User: This site gathers a lot of positive charge. The target's R54, K55, R57 and R60 lie close to its acids E46, E47 and E77, with greasy I12, M62 and L86 nearby. How can one antibody Fv answer all of that? Here are the sequences.
Target, a cytoplasmic protein from Desulfobacterales (possibly one domain of it): MTANNDQDDIVIIPHNKLKPETLQALIEDFVGREGSDYGKVKFSFEEKMQQVRRKLRSGRAMITFDQKSQTCNIVSENDPRVKAALNPGK
Starting Fv, heavy chain then light chain: VH: EVQLVESGGGLVQPGGSLRLSCAASGFTFRKRLMHWVRQAPGKGLEWVASITSRVYNTYYADSVKGRFTISADTSKNTAYLQMNSLRAEDTAVYYCARPSDEDPDSGYIDYWGQGTLVTVSS VL: DIQMTQSPSSLSASVGDRVTITCRASQSILDDLAWYQQKPGKAPKLLIYSASTLYSGVPSRFSGSRSGTDFTLTISSLQPEDFATYYCQQAFLDSTTFGQGTKVEIK

Computed backbone of the complex, before any changes:
Amino acid sequence: MTANNDQDDIVIIPHNKLKPETLQALIEDFVGREGSDYGKVKFSFEEKMQQVRRKLRSGRAMITFDQKSQTCNIVSENDPRVKAALNPGK
Amino acid sequence: EVQLVESGGGLVQPGGSLRLSCAASGFTFRKRLMHWVRQAPGKGLEWVASITSRVYNTYYADSVKGRFTISADTSKNTAYLQMNSLRAEDTAVYYCARPSDEDPDSGYIDYWGQGTLVTVSS
Amino acid sequence: DIQMTQSPSSLSASVGDRVTITCRASQSILDDLAWYQQKPGKAPKLLIYSASTLYSGVPSRFSGSRSGTDFTLTISSLQPEDFATYYCQQAFLDSTTFGQGTKVEIK
Repeated sequence: MTANNDQDDIVIIPHNKLKPETLQALIEDFVGREGSDYGKVKFSFEEKMQQVRRKLRSGRAMITFDQKSQTCNIVSENDPRVKAALNPGK
Repeated sequence: EVQLVESGGGLVQPGGSLRLSCAASGFTFRKRLMHWVRQAPGKGLEWVASITSRVYNTYYADSVKGRFTISADTSKNTAYLQMNSLRAEDTAVYYCARPSDEDPDSGYIDYWGQGTLVTVSS
Repeated sequence: DIQMTQSPSSLSASVGDRVTITCRASQSILDDLAWYQQKPGKAPKLLIYSASTLYSGVPSRFSGSRSGTDFTLTISSLQPEDFATYYCQQAFLDSTTFGQGTKVEIK
């Protein structure tokens, strides 16, 4: 971990270390927060959740735990906070 | 051109250990699931383990949990399978495998190595 | 784990025949299913992914379909190079699983 306060408060949590029901709830909250873009009815809620699961599996998305707020989020691999955690302040 | 080359197979006694390597070329290991899949003689395909090299996520079949360890060295573009406490039922050709370019988040496999034979026999 | 029940375990067919192979998943897996072809002494080759999407370079005589948890691989007119063993794979869970295989033999 680096000494950068914003990135130092973020911990990456492997999704397969979460209880299945906890992971499910986190994904449901994430997909539900994307709002209703079902105007382009390409994917059901279940299919959107599976897309998130695939990205977690491949590492193109990650679960973060913010130690200050005590909250979990799902973020892109390109999120600046995740990049800092994966490449500590060299 | 994408290539996967397995090595490290051989004959070993029950309870022994082997380390398999999968050298990749023609693509960057980073941001990829990599799989080990085995096939016992005359039998079907059995998934063994997977790794994402960027996030350190590892996944194992129940039959190998606690005995096998998958890892990767992205600087060498190489995945490894450390096999400990080997049993006769671990005898198989071991393939390393790479997910599809057409759906890289999926677990589908479009590239397979040639395989390396592991024989566990008294 | 998700069980993939593949049938038949083997079949005999002639060049030109229509061949159908099925897989049934023990639970819903959406379209997260692939089909592979394997010839003796060689690694498998991907034929179909996402249940019905033909992989690049695979002949159009191969097709895949889904009805609920039942998945079908069809070879519309069997060719000499199609005598092989075929596998389905669910990629729905992190712990992926394969069907037991279907050997297609020359009659």

Advisor: It has to match charges and still fill the greasy parts. In the starting model, heavy D105 forms a salt bridge with the target's R60, light D32 with its R54, and heavy R54 with its E77, while heavy V55 packs against its M62. Everything here, structures and outcomes alike, is computed rather than measured. Numbering is sequential along each chain. Each step alters the parent, the best design so far, and its changes are kept only if the prediction improves.

User: Heavy G107, in CDR-H3, only grazes the target's R57. Would G to E at position 107 be a step backward for this binder?

Advisor: Yes, a large one: predicted binding is far worse, and the parent stays. The model can't place the altered complex reliably, so no new contacts can be read. An acid near R57 sounds attractive, so simple charge matching doesn't explain this.

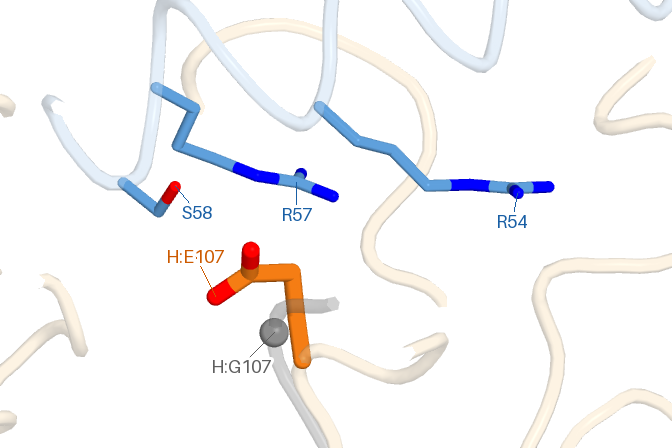
Heavy G107E laid onto the parent's pose, with the old side chain gray, the new one orange and target residues R54, R57 and S58 blue. Each close-up shows one of several predicted models, with close polar atoms joined by dashes; a bond that most other predictions lack is treated as absent in the text.

User: Next, heavy D105, also in CDR-H3. It packs on the target's R54, K55 and S58, hydrogen-bonds to S58 and forms the salt bridge with R60. I would be grateful to learn whether the D to S variant at position 105 is expected to keep, gain or lose binding to the target.

Advisor: It is likely to lose binding, and by a wide margin in the prediction. The parent stays. No trustworthy pose emerges for S105, but serine is uncharged, so the loss of a negative charge among basic residues is a probable reason.

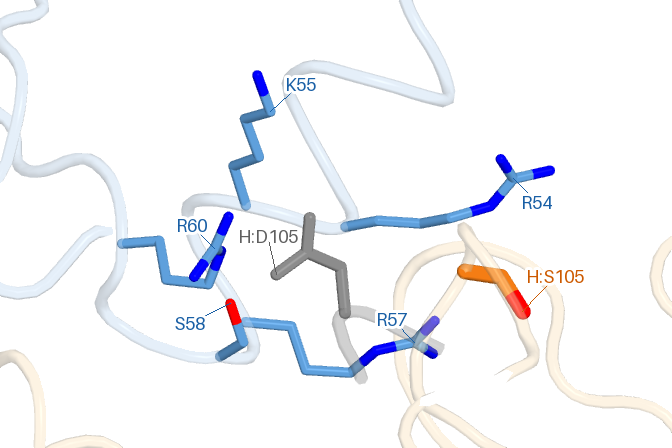
Heavy D105S laid onto the parent's pose, near target residues R54, K55, R57, S58 and R60.

User: Heavy T52, in CDR-H2, packs on the target's S58. Briefly: T to L at position 52 and binding?

Advisor: Improves it, by prediction, so L52 joins the parent. It makes light contact with the target's L56, R57, S58 and G59. Nearby, heavy Y59 gains a hydrogen bond to H15 but loses its packing there and its bond to the backbone of R57. The larger, greasier side chain may simply cover more of this patch.

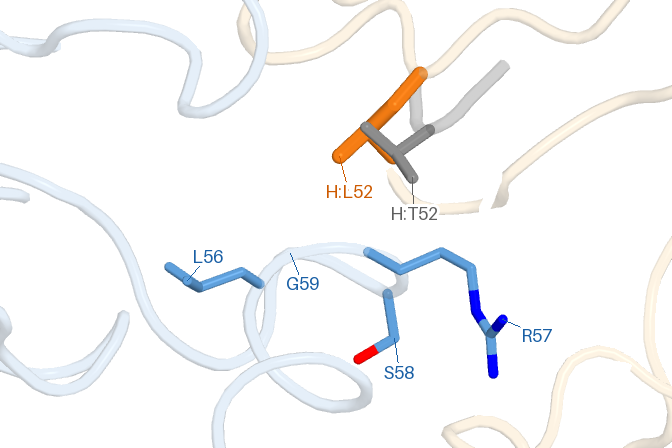
Heavy T52L beside target residues L56, R57, S58 and G59.

User: Now four changes together: heavy S to D at 106 and G to L at 107, light A to T at 91 and D to E at 94. In the parent, S106 and A91 each make a backbone hydrogen bond to the target's R57, G107 grazes R57, and D94 packs on R57 and hydrogen-bonds to H15. Tighter or looser binding after that?

Advisor: Looser, the model predicts, so the parent stays. D106 does gain a salt bridge with R57, L107 and E94 pack on R57, and T91 keeps its backbone bond. But both hydrogen bonds to H15, from light D94 and heavy N57, disappear, and heavy R54 no longer packs on M62 and L86. The new charge pair probably doesn't repay those losses, though the four changes can't be judged separately.

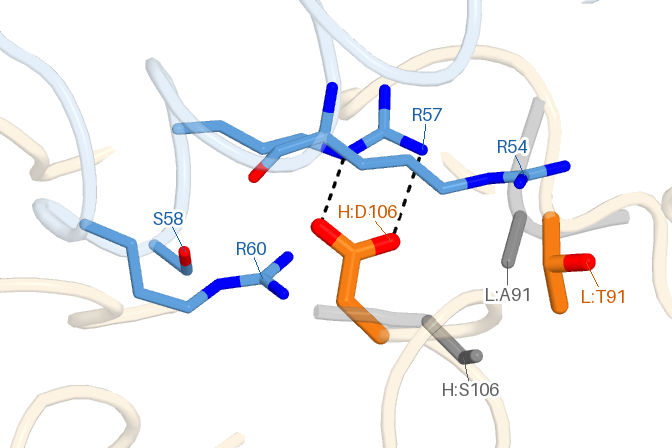
Heavy S106D and light A91T near target residues R54, R57, S58 and R60.

User: Another group: heavy D to N at 105, with light D to M at 32, A to G at 91 and D to Q at 94. Heavy D105 now has salt bridges to the target's K55 and R60, and light D32 has one to R54. A91 and D94 are as before. Would this be a step backward for this binder?

Advisor: Yes, predicted binding worsens greatly, and the parent is unchanged. None of the new residues can be positioned with confidence. Three negative charges vanish from a strongly basic site, which is a likely cause, although no single change can be blamed.

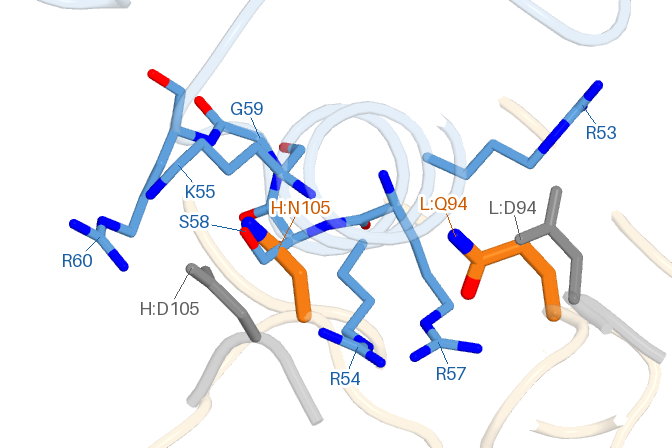
Heavy D105N and light D94Q laid onto the parent's pose, near target residues R53, R54, K55, R57, S58, G59 and R60.

User: Heavy S100, in CDR-H3, has no lasting contact with the target. Is the S to I variant at position 100 expected to keep, gain or lose binding?

Advisor: Likely to lose it, and heavily, according to the prediction. The parent stays. The modelled complex becomes unreliable, and since S100 wasn't touching the target, the contacts offer no explanation.

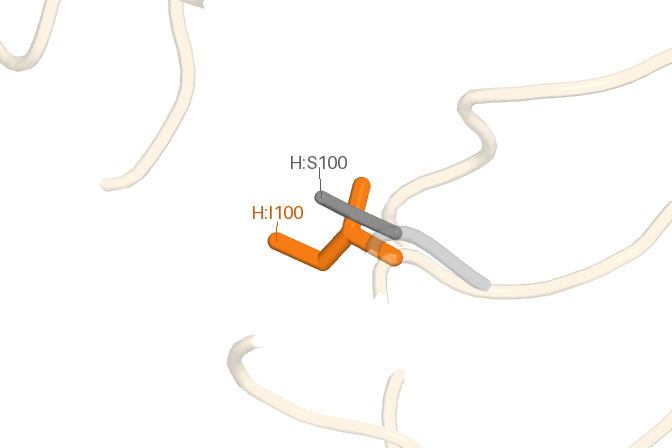
Heavy S100I laid onto the parent's pose, with no target residue close enough to be drawn.

User: Back to heavy G107, still only grazing the target's R57. Briefly: G to L at position 107, alone, and binding?

Advisor: Impairs it, in the model, so the parent stays. L107 packs on R57, but heavy D105 and S106 both lose their backbone hydrogen bonds to that same residue. The greasy contact probably doesn't make up for them.

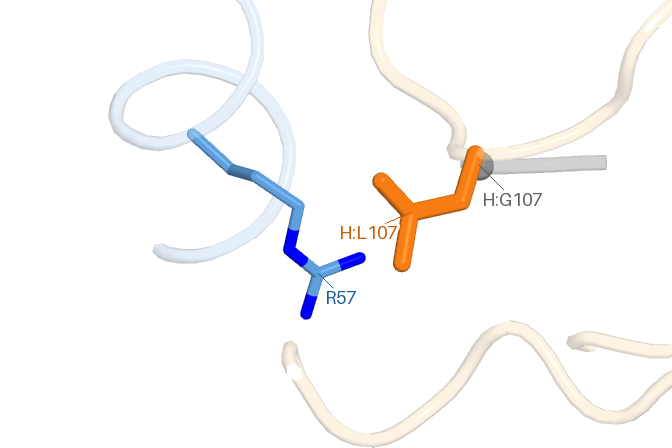
Heavy G107L beside target residue R57.

User: What about heavy D to N at 101 with S to P at 106? D101 has no steady contact, while S106 has its backbone hydrogen bond to the target's R57. Tighter or looser binding?

Advisor: Looser, by a large predicted margin, and the parent holds. The model finds no dependable arrangement for either new residue, so the contacts can't say which change does the harm.

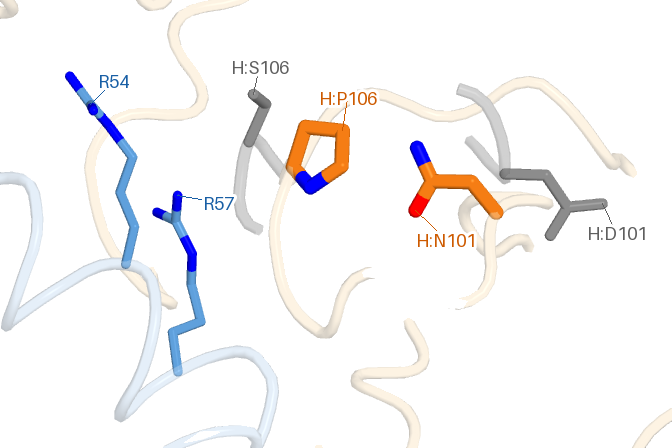
Heavy S106P and D101N laid onto the parent's pose, near target residues R54 and R57.

User: A broader set: heavy Y to N at 59 and D to W at 105, light D to K at 32 and F to L at 92. Y59 hydrogen-bonds to the target's H15 and packs on N16. F92 packs on Q50 and makes a backbone bond to it. The two acids hold their salt bridges. Would this be a step backward?

Advisor: Yes, predicted binding is far worse, and the parent stays. No new contact can be trusted. Two acids leave a basic site, and K32 adds a positive charge where D32 paired with R54, so repulsion is a plausible part of the loss.

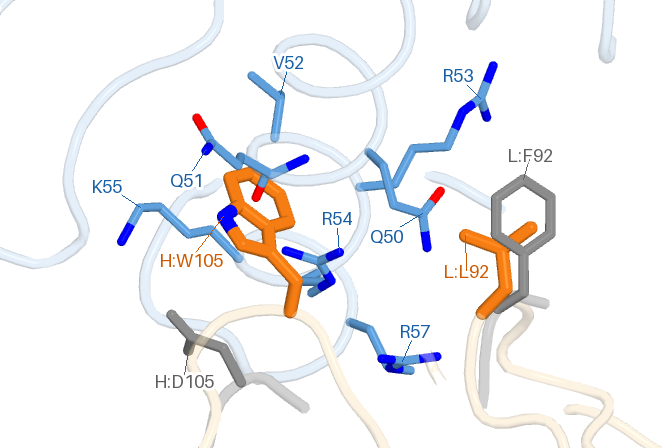
Heavy D105W and light F92L laid onto the parent's pose, near target residues Q50, Q51, V52, R53, R54, K55 and R57.

User: Heavy N57, in CDR-H2, packs on the target's P14 and N16 and hydrogen-bonds to H15. P99, in CDR-H3, has no steady contact. Is the variant with N to V at 57 and P to V at 99 expected to keep, gain or lose binding?

Advisor: Likely to gain it, by prediction, and both changes enter the parent. V57 gives up the hydrogen bond but packs on P14, H15 and N16. V99 still touches nothing steadily, and heavy S106 loses its backbone bond to R57. A greasy side chain beside P14 may help, but the two changes aren't separated.

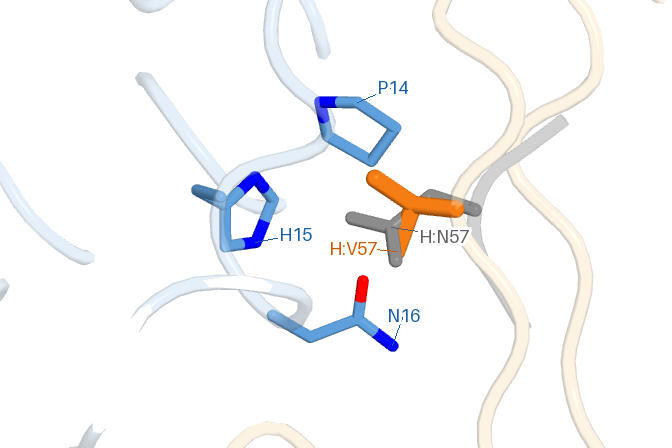
Heavy N57V beside target residues P14, H15 and N16.

User: Four more: heavy R to D at 54 and G to F at 107, light S to A at 28 and D to R at 94. R54 has its salt bridge with the target's E77 and packs on L86. G107 grazes R57, S28 grazes E46, and D94 packs on R57. Briefly: effect on binding?

Advisor: Impairs it severely, the model predicts, so the parent stays. The pose can't be relied on. D54 would put an acid near E77, and R94 a positive charge near R57, so like charges may well contribute.

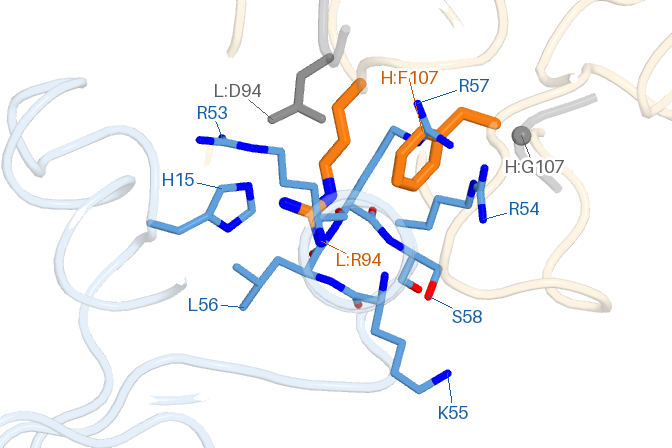
Light D94R and heavy G107F laid onto the parent's pose, near target residues H15, R53, R54, K55, L56, R57 and S58.

User: Heavy R32, in CDR-H1, slightly touches the target's S58. Tighter or looser binding after R to Y at position 32?

Advisor: Looser, and by a lot in the prediction. The parent remains. Y32 has no steady contact, heavy D105 loses its packing and salt bridge with R60, and light F92 loses its backbone bond to Q50. The missing salt bridge probably matters, but the contacts don't show why this change disturbs it.

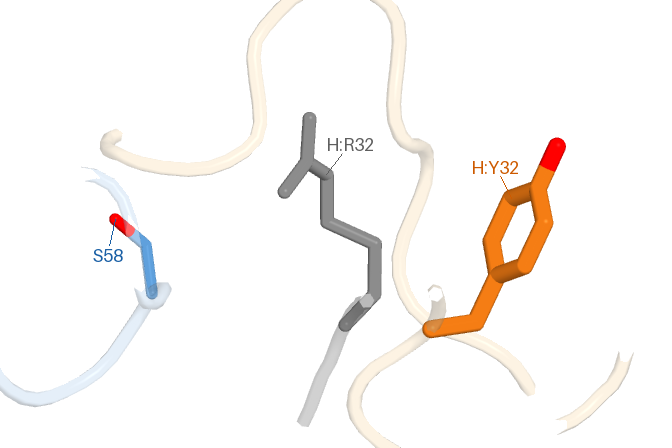
Heavy R32Y near target residue S58.

User: Heavy T58, in CDR-H2, makes a backbone hydrogen bond to the target's N16, and D101 still touches nothing steadily. Would T to I at 58 with D to N at 101 be a step backward?

Advisor: Yes, predicted binding becomes far worse, and the parent stays. I58 keeps the backbone bond and N101 finds no steady contact. The losses are elsewhere: heavy D105 stops packing on R60, light D94 on R57, and light F92 loses its bond to Q50. That hardly accounts for so large a drop.

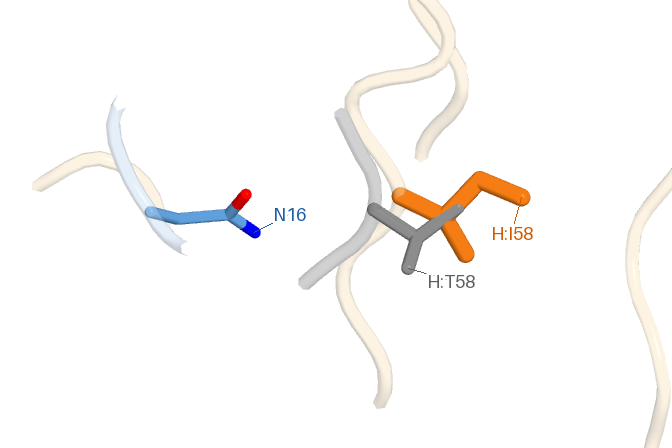
Heavy T58I beside target residue N16.

User: Now heavy R to N at 54, P to G at 104, D to N at 105 and S to R at 106. R54 pairs with the target's E77, P104 packs on S58 and R60, D105 pairs with K55 and R60, and S106 grazes R57. Is binding expected to be kept, gained or lost?

Advisor: Likely lost, and by a wide predicted margin. The parent stays. N54 and G104 make only slight contacts, N105 packs on R57 and S58 without a salt bridge, and R106 crowds the target's own R54. New salt bridges from heavy K31 to E77, heavy D101 to R60 and light D94 to R57 don't rescue it. Lost charge pairs and added repulsion are the likely reasons.

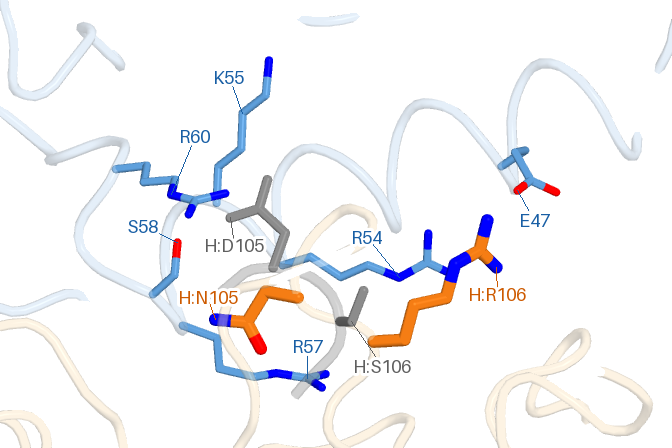
Heavy D105N and S106R near target residues E47, R54, K55, R57, S58 and R60.

User: Light F92, in CDR-L3, packs on the target's Q50 and makes a backbone bond to it. Briefly: F to Y at position 92 and binding?

Advisor: No real effect, by prediction, so the parent keeps F92. Y92 retains both contacts and adds a backbone hydrogen bond to R57. Both side chains are aromatic, which may be why so little changes.

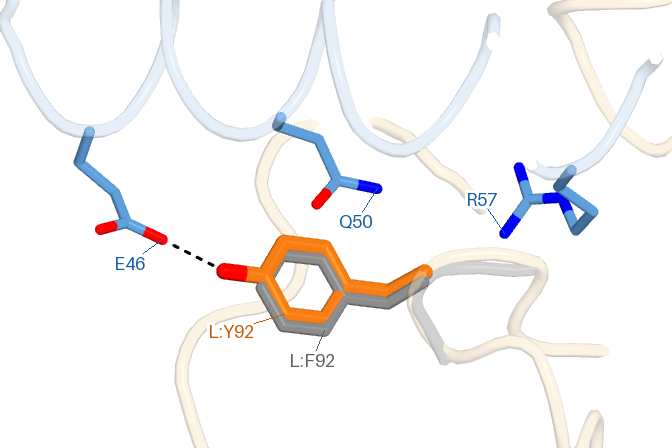
Light F92Y beside target residues E46, Q50 and R57.

User: Four heavy-chain changes: T to I at 58, D to N at 101, S to P at 106 and G to L at 107. T58 has its backbone bond to the target's N16, D101 has no steady contact, and S106 and G107 graze R57. Tighter or looser binding?

Advisor: Tighter, the model predicts, and all four enter the parent. I58 keeps its bond, N101 gains packing and a backbone bond to R60, P106 packs on R54, and L107 on R54 and R57. Heavy D103 now pairs with R60 and packs on K55, and P104 packs on Q51 instead of R60. Heavy L33 and D105 lose some packing. The rebuilt loop may cover the basic patch better, but no one change earns the credit.

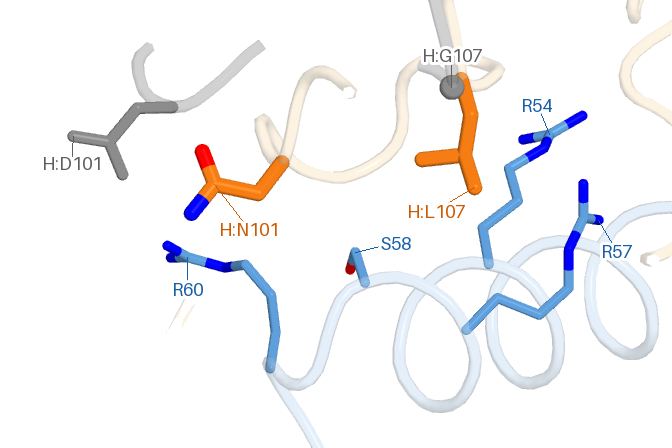
Heavy G107L and D101N near target residues R54, R57, S58 and R60.

User: Which design stands best, then?

Advisor: This last one, predicted to bind far better than the start. Its light chain is unchanged.
Best design, heavy chain then light chain: VH: EVQLVESGGGLVQPGGSLRLSCAASGFTFRKRLMHWVRQAPGKGLEWVASILSRVYVIYYADSVKGRFTISADTSKNTAYLQMNSLRAEDTAVYYCARVSNEDPDPLYIDYWGQGTLVTVSS VL: DIQMTQSPSSLSASVGDRVTITCRASQSILDDLAWYQQKPGKAPKLLIYSASTLYSGVPSRFSGSRSGTDFTLTISSLQPEDFATYYCQQAFLDSTTFGQGTKVEIK

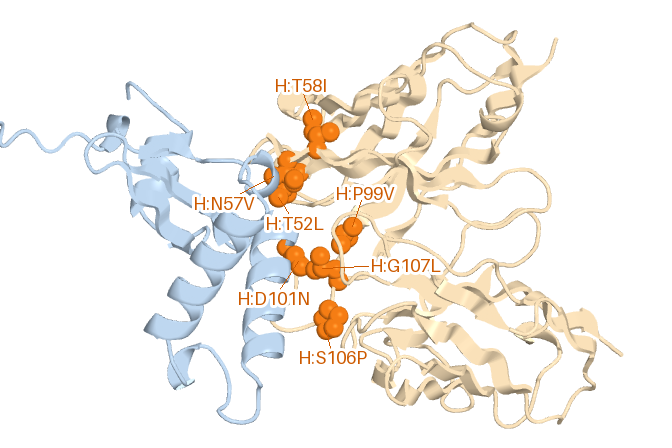
The whole complex, target pale blue and binder pale orange, with side chains that differ from the start as orange spheres.

User: So what does this target want from a binder?

Advisor: The predictions favor acids facing the basic patch. Light D32 pairs with the target's R54, light D94 with R57, and heavy D103 with K55 and R60. Every replacement of heavy D105 fares far worse, though only the serine was tried alone, and in the best design D103 carries those salt bridges. Heavy R54 should stay basic for E77, since both steps that remove it lose, in mixed company.

In CDR-H2, greasy side chains are favored: L52 by a clean test, V57 and I58 only within groups, alongside V55 on I12 and M62. On the light chain, an aromatic at 92 suits Q50.

The predictions advise against positive charge facing the arginines, and against treating residues without contacts as free to change, as heavy S100 shows. CDR-H3 changes also depend on their companions: L107 loses alone, and N101 loses when paired with P106 or with I58, yet all four together gain. Whether any of these designs really binds remains unknown.